Recognition of a cyclophilin-like domain by a nanobody

A surface that mixes aromatic rings, exposed backbone and charges of both signs asks a binder to cover nonpolar groups without leaving their polar neighbours unpaired. This was the problem posed by the strands, loops and helical edge of a site on a cyclophilin TM1367-like domain-containing protein from Rhodospirillales. All structures and binding outcomes described here were computed, and none was measured.

Target sequence: MPKVKISVGRVALHVDLLDTPTAQAILAAVPFDSRATTWPGEVYFQAPVRAPLEGDALEVVQSGEIVFRSEGESIIIGYGPTPCSEGSEIRLAARANLWGRTSDDLTALSAVEAGDLVRVEAFDPA

Starting nanobody: QVQLQESGGGLVQAGGSLRLSCTASGRTKSIGRMGWFRQAPGKEREFVATVKWYEDNTDYADSVKGRFTISRDNAKNTVYLQMNSLKPEDTAVYYCAARLPGYRVREDEYDYWGQGTQVTVSS

Computed backbone of the complex, before any changes:
Amino acid sequence: MPKVKISVGRVALHVDLLDTPTAQAILAAVPFDSRATTWPGEVYFQAPVRAPLEGDALEVVQSGEIVFRSEGESIIIGYGPTPCSEGSEIRLAARANLWGRTSDDLTALSAVEAGDLVRVEAFDPA
Amino acid sequence: QVQLQESGGGLVQAGGSLRLSCTASGRTKSIGRMGWFRQAPGKEREFVATVKWYEDNTDYADSVKGRFTISRDNAKNTVYLQMNSLKPEDTAVYYCAARLPGYRVREDEYDYWGQGTQVTVSS
């Protein structure tokens, strides 16, 4: 039910929050700014959030699954194969907590550059 | 997890050159960046150089720019530090470090560390 909007450079994503401890911590921390960085197939950025690794943390995500890496305190958006991937899968460098899902098209994230402005904020659809 | 092993340290006269190597093993595909740090006796560990693992993007501490060069060979899971024009002030234990994607902005932003290799520059 709760939603956030993630703006990364020129890309905006609407994320439906799951009912998880990580999602609750993120919702409590919005709004915040950050700066993007990149790794092949991923955009990630620090968030002012502490959350422990959850027992159902993922190593492989489906497109639209938004995760949080506890050790890096970073939100990660995988949009394509990474150096860890086999075939077309989106495989993370380490297990991360799933906290939200988006149905928005993620292919535009390939244009994001390191240093691009990030804004995460609550989203209240009309 | 990633394990790191440095080599190539030793004793060298001022003005000389030395090449350090660091070999990674384990989940090496997960590396985002590799770096070199150094710690002289009684001082805090300081940044020396870094390189992205999958891009040609490097950065250096001001004190080593123009003298040190970081490079990588992904096929060998190895990063190198070519140190030229060495000065006694470069004397330190040199540490290799690796970082996964997603990091904090601090001295300890690297996830894995080697045990270090001693470099001693005599005058």
């Amino acid at each position: 039910m709760p939603k956030v909007k993630i703006s990364v450079g020129r890309v905006a994503l609407h994320v439906d929050l799951l009912d998880t401890p990580t999602a609750q911590a993120i919702l409590a921390a919005v709004p915040f700014d950050s700066r993007a960085t990149t790794w092949p197939g991923e955009v990630y950025f620090q968030a002012p959030v502490r959350a422990p690794l959850e027992g159902d943390a993922l190593e492989v995500v489906q497109s639209g699954e938004i995760v949080f890496r506890s050790e890096g305190e970073s939100i990660i958006i995988g949009y394509g194969p990474t150096p860890c991937s086999e075939g077309s899968e989106i495989r993370l460098a380490a297990r991360a907590n799933l906290w939200g899902r988006t149905s928005d098209d993620l292919t535009a994230l390939s244009a994001v550059e390191a240093g691009d402005l990030v804004r995460v904020e609550a989203f209240d659809p009309a | 997890q990633v394990q790191l092993q440095e080599s190539g340290g030793g004793l060298v006269q001022a003005g000389g050159s030395l090449r350090l190597s660091c070999t990674a093993s384990g989940r090496t595909k997960s590396i985002g960046r590799m770096g070199w740090f150094r710690q002289a006796p009684g001082k805090e560990r300081e940044f020396v150089a870094t390189v992205k693992w999958y891009e040609d993007n490097t950065d250096y501490a001001d004190s080593v720019k123009g003298r040190f060069t970081i490079s990588r060979d992904n096929a060998k899971n190895t990063v190198y530090l070519q140190m030229n024009s060495l000065k006694p002030e470069d004397t330190a234990v040199y540490y290799c470090a690796a970082r996964l994607p997603g990091y904090r902005v601090r001295e300890d932003e690297y996830d894995y560390w080697g045990q270090g290799t001693q470099v001693t520059v005599s005058s």

Residues were numbered sequentially along each chain, without an antibody scheme. Each variant was compared with the template, the best design up to that point.

The first variant combined G32H in CDR1 with Y103M and E107R in CDR3, and computed binding went up. Gly32 had only grazed the target's Trp39, whereas histidine lay against target residues Trp39 and Tyr44 and hydrogen-bonded to Tyr44 and the Thr38 backbone. A polar ring plausibly suited this aromatic patch, although its contribution was not isolated. Met103 gave up the old tyrosine's packing on the target's Tyr44, and position 107 had no lasting contact before or after. The binder's Pro101 also gained a backbone hydrogen bond to the target's Arg69. All three substitutions entered the template.

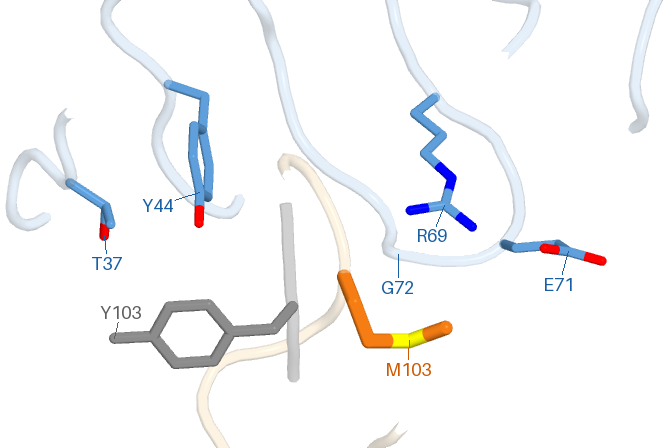
Y103M near target residues Tyr44, Arg69 and Glu71, with the old side chain gray, the new one orange and the target's residues blue. Each close-up shows one of several predicted models, with close polar atoms joined by dashes; the discussion ignores those that don't recur across predictions.

R27S and K29I in CDR1, together with Y54L in CDR2, greatly underperformed the template in silico. Arg27 had formed a salt bridge with the target's Glu59 and a hydrogen bond to its Ala93 backbone. Lys29 had rested on the target's Pro83, and Tyr54 on its Trp39 and Pro83. The variant could not be placed reliably, so lost charge pairing and aromatic packing were only possible explanations.

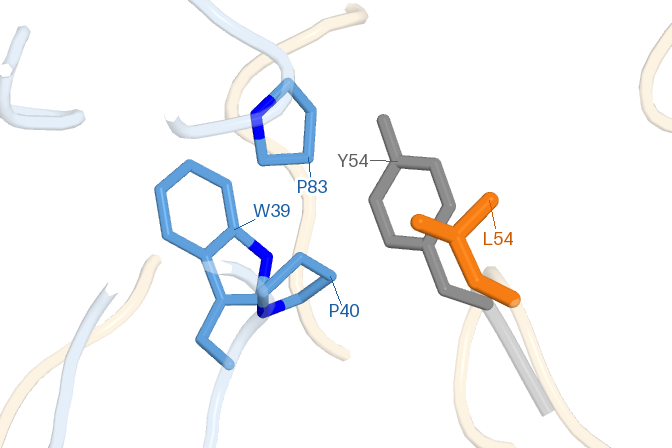
Y54L beside the target's Trp39, Pro40 and Pro83, with the variant laid onto the template's pose.

With R27K and K29P in CDR1 and L100Q in CDR3, computed binding fell sharply. No dependable complex emerged. Lysine kept the charge facing the target's Glu59 but lacked arginine's branched array of hydrogen-bond donors, while proline constrained the backbone where Lys29 had met the target's Pro83. Leu100 had only brushed the target's Arg69 and Ala93. Any of the three could have contributed.

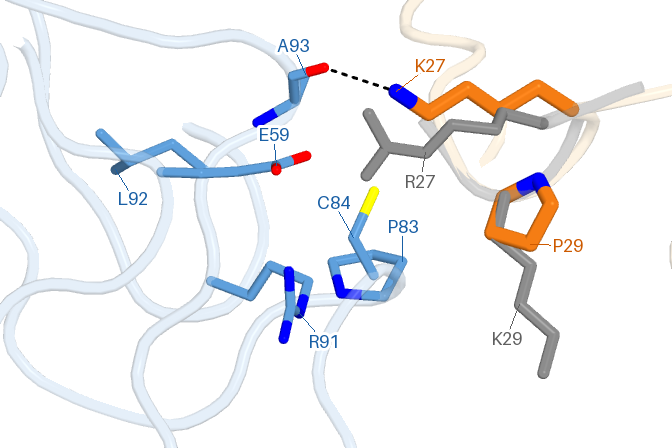
R27K and K29P near the target's Glu59, Pro83 and Ala93.

A variant carrying S30L in CDR1 with P101R and R104S in CDR3 was far inferior by the score. In the template, Ser30 sat against the target's Ala93, and Pro101 against its Trp39, Tyr44 and Ala93. Arg104 lay along the target's Gln46 and Gly72, bonded to its Glu71 backbone and paired with its Glu73. The substitutions enlarged two compact residues and removed a salt-bridge partner, but the modelled arrangement was too uncertain to show which mattered.

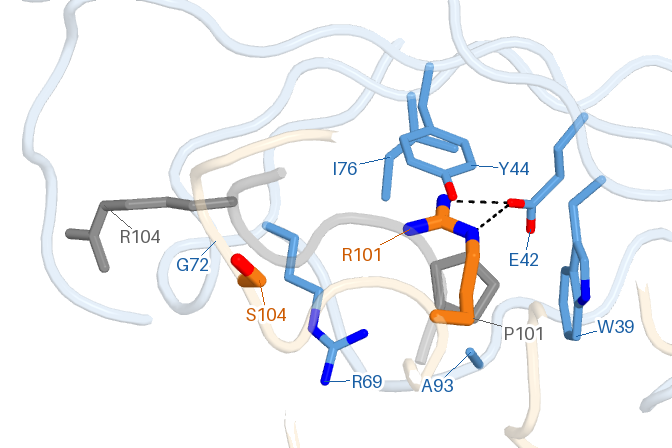
P101R and R104S among the target's Trp39, Tyr44, Arg69 and Gly72.

The CDR3 substitution V105T outperformed the template in silico. Valine had made only glancing contact with the target's Thr37 and Gln46. Threonine, nearly the same shape but bearing a hydroxyl, hydrogen-bonded to that glutamine, and the likely benefit was a polar partner supplied without added bulk. The binder's Arg27 also gained a hydrogen bond to the target's Leu92 backbone. Thr105 was carried forward.

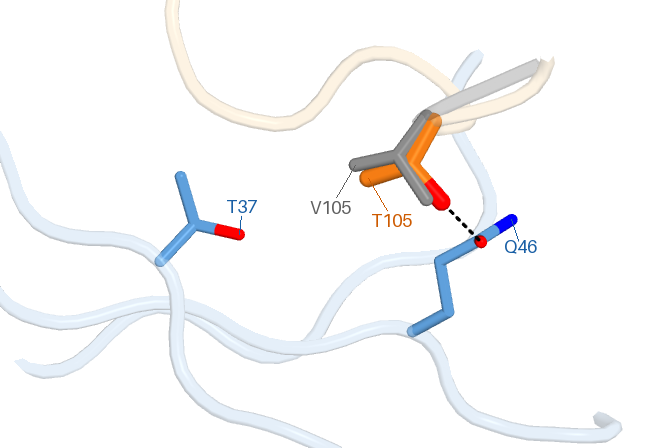
V105T beside the target's Thr37 and Gln46.

Computed binding went up with K52E in CDR2. Neither lysine nor glutamate touched the target persistently, though the binder's nearby Tyr54 now packed against the target's Pro40, as it had in the starting design. The charge reversal may have influenced the loop, but direct contacts did not explain the gain. Glu52 joined the template.

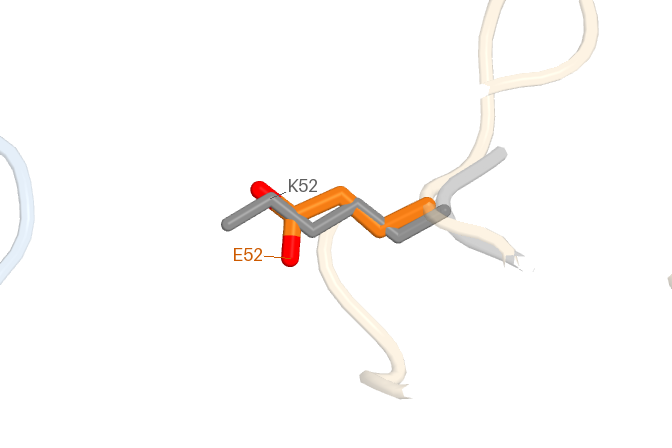
K52E, with no target residue close enough to be drawn.

R27Y, Y54R and G102T, one in each CDR, made a variant that was far inferior by the score. Its position on the target was unresolved. Tyrosine could not replace Arg27's salt bridge to the target's Glu59, and Arg54 introduced charge where a ring had covered the target's Trp39, Pro40 and Pro83. Threonine added a branched side chain at Gly102, whose backbone had bonded to the target's Ser74. These possible costs could not be separated.

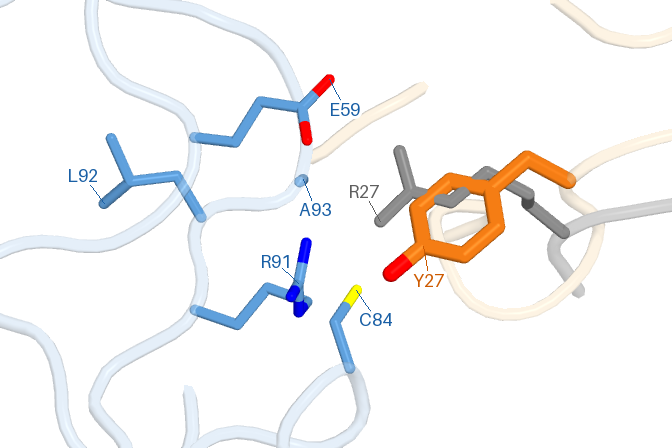
R27Y near the target's Glu59, Leu92 and Ala93.

On its own, P101N in CDR3 underperformed in silico. Asparagine preserved proline's packing on the target's Trp39, Tyr44 and Ala93 and the backbone bond to Arg69, and it added a hydrogen bond to the target's Glu42. The binder's His32 also gained contact with the target's Thr37. However, Arg27 lost its links to target residues Glu59 and Leu92, and Lys29 left the target's Pro83. Proline's rigidity may have helped seat both loops, a role apparently worth more than the extra hydrogen bond.

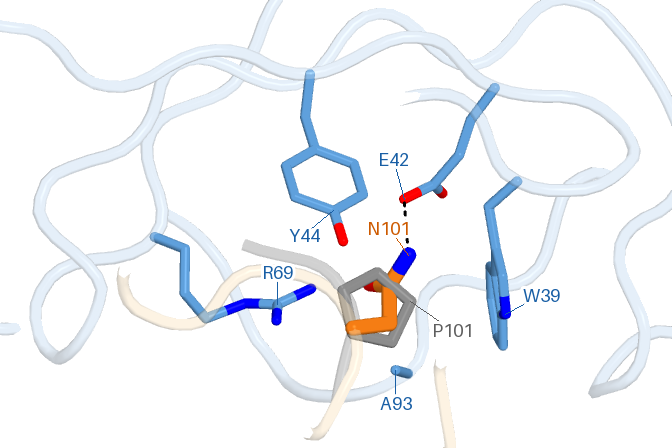
P101N among the target's Trp39, Glu42, Tyr44, Arg69 and Ala93.

When Y54L in CDR2 accompanied L100G and R104G in CDR3, computed binding went down steeply. The model offered no trustworthy placement. The substitutions removed the ring that had lain on the target's Trp39 and the charge that had paired with its Glu73, and two new glycines may also have loosened CDR3.

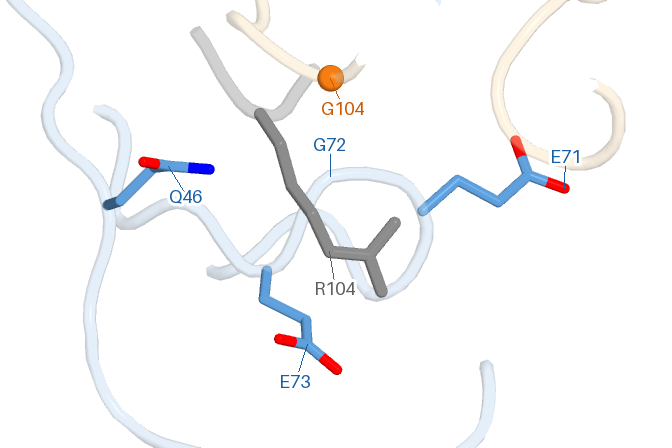
R104G beside the target's Gln46, Glu71, Gly72 and Glu73.

S30L, this time alone, underperformed in silico by a wide margin. Leucine retained serine's contact with the target's Ala93 and reached its Cys84 as well. Yet the binder's Arg27 lost its hydrogen bonds to the target backbone at Leu92 and Ala93, and Ile31 lost its backbone bond to the target's Trp39. The larger side chain seemed to wedge CDR1 away from its polar partners.

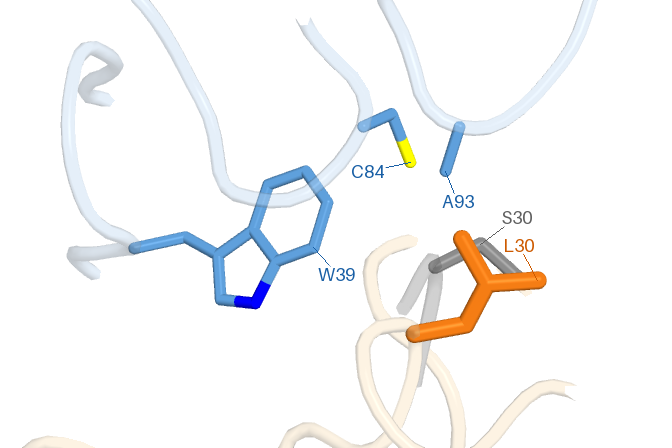
S30L near the target's Trp39, Cys84 and Ala93.

The G102S variant, altered only in CDR3, was far inferior by the score. Serine pressed against the target's Tyr44, Arg69 and Ile76, but glycine's backbone hydrogen bond to the target's Ser74 was gone. The binder's His32 also came off the target's Tyr44, and Arg104 lost its bond to the target's Glu71 backbone. Even a small side chain apparently disturbed the close approach that glycine allowed.

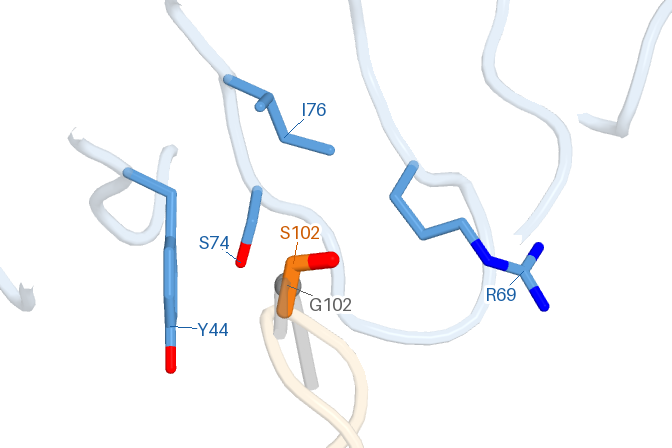
G102S among the target's Tyr44, Arg69, Ser74 and Ile76.

Computed binding dropped a long way with L100N in CDR3. Leucine had only skimmed the target's Tyr44, Arg69 and Ala93, and asparagine kept a faint contact with Arg69. The larger change lay further along the loop, where Arg104 lost its hydrogen bond to the target's Glu71 backbone and its packing on Gly72 and Glu73. This suggested that leucine supported the shape of CDR3 despite touching little of the target.

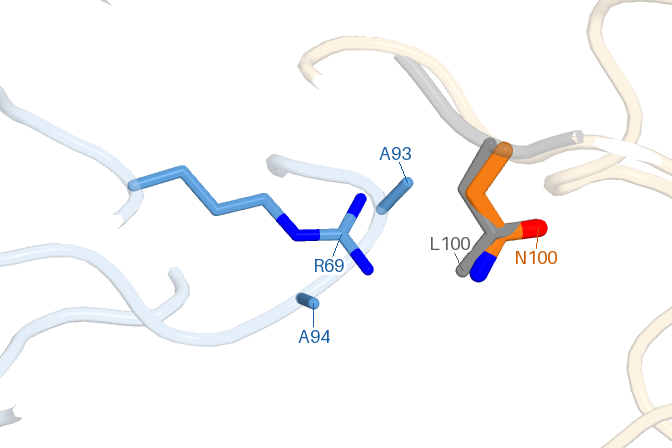
L100N near the target's Arg69, Ala93 and Ala94.

S30Y in CDR1 greatly underperformed the template in silico. Serine had fitted against the target's Ala93, and no reliable complex was predicted with tyrosine in its place. Taken with the leucine result, this pointed to a shortage of room at position 30.

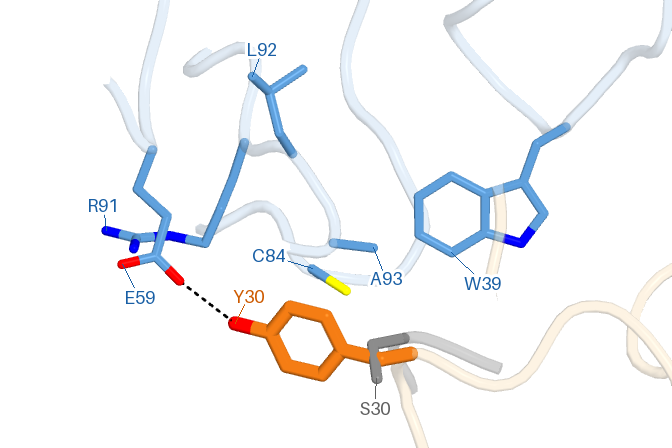
S30Y near the target's Trp39, Glu59, Cys84 and Ala93.

Combining R27M in CDR1 with L100Q and G102M in CDR3 sent computed binding far down. The new contacts could not be established. Met27 had no charge to offer the target's Glu59, Gln100 replaced a lightly touching nonpolar residue with a polar one, and Met102 added bulk where glycine had bonded to the target's Ser74. The latter two echoed the single substitutions at those positions.

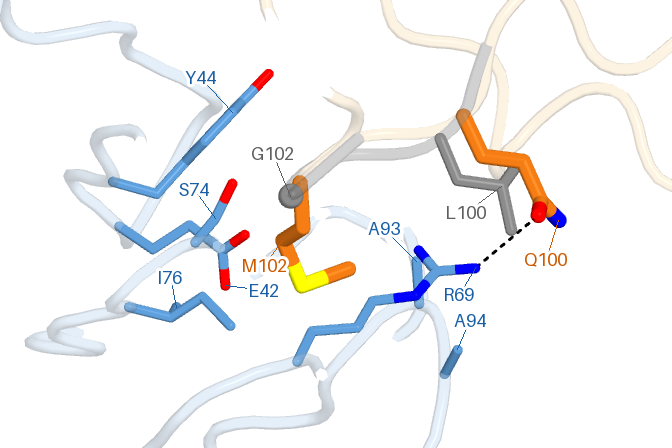
G102M and L100Q among the target's Tyr44, Arg69, Ser74 and Ala93.

S30L in CDR1 with P101K and R104S in CDR3 proved far inferior by the score. The binding geometry was again uncertain. Leu30 had already been costly alone, so the result said little about putting lysine where proline had met the target's Trp39 and Tyr44, or about giving up the salt bridge to its Glu73.

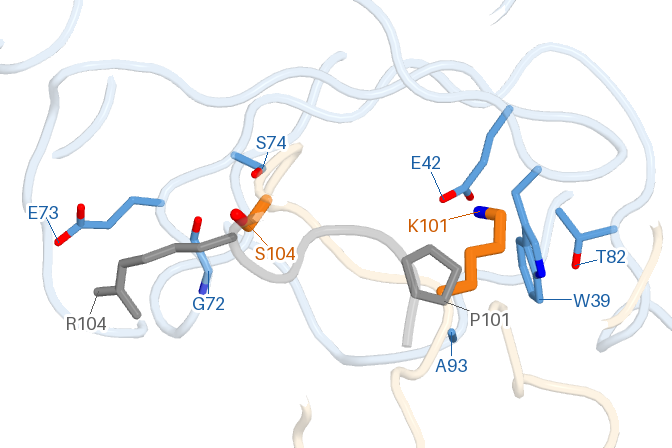
P101K and R104S near the target's Trp39, Glu42 and Glu73, with the variant laid onto the template's pose.

K29R in CDR1 left computed binding essentially unchanged. Arginine leaned on the target's Pro83 as lysine had, suggesting that either long, basic side chain could serve there. The template kept lysine.

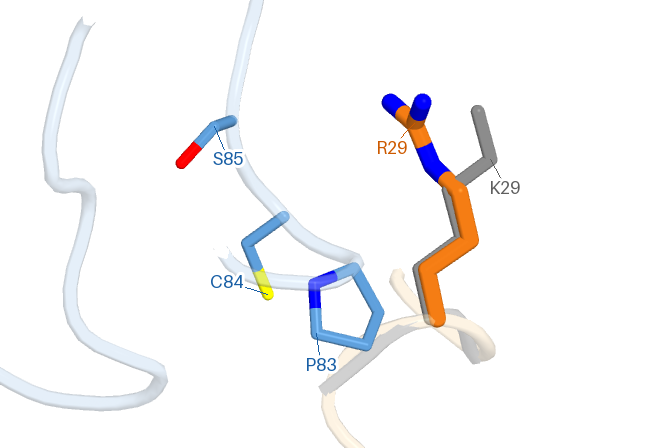
K29R beside the target's Pro83, Cys84 and Ser85.

The best design overall carried G32H, K52E, Y103M, V105T and E107R. It was far superior to the starting nanobody by the score, and its interface was predicted with moderate confidence.

Final nanobody: QVQLQESGGGLVQAGGSLRLSCTASGRTKSIHRMGWFRQAPGKEREFVATVEWYEDNTDYADSVKGRFTISRDNAKNTVYLQMNSLKPEDTAVYYCAARLPGMRTRRDEYDYWGQGTQVTVSS

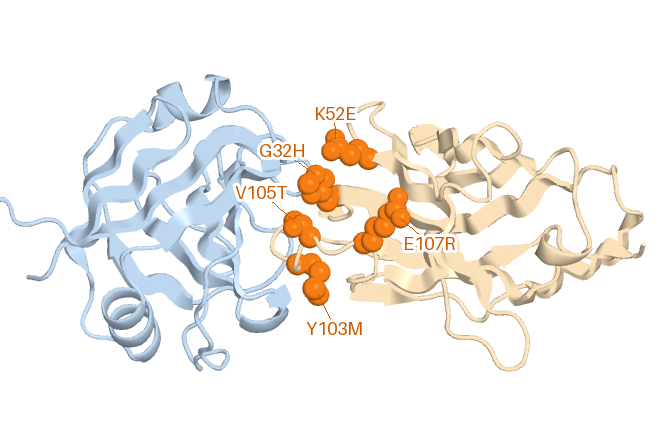
The whole final complex, with the target pale blue, the binder pale orange and the side chains that differ from the start as orange spheres.

The predictions favored a binder that surrounded the target's Trp39 with the rings of His32, Tyr54 and Pro101, with histidine also supplying hydrogen bonds. Around this centre, the binder's Arg27, Arg104 and Asp111 paired with the target's Glu59, Glu73 and Arg69, respectively, although none of these salt bridges was tested by a single substitution. Backbone hydrogen bonds from the binder's Ile31, Pro101 and Gly102 completed the fit.

Single substitutions in the binder gave the clearest predicted preferences: a small residue at 30, leucine over asparagine at 100, proline over asparagine at 101, glycine at 102, threonine over valine at 105 and glutamate over lysine at 52, with either lysine or arginine at 29. The predictions argued against bulk at 30 or 102, and against gaining a local contact at the expense of the hydrogen bonds and charge pairs that held CDR1 and CDR3 on the target.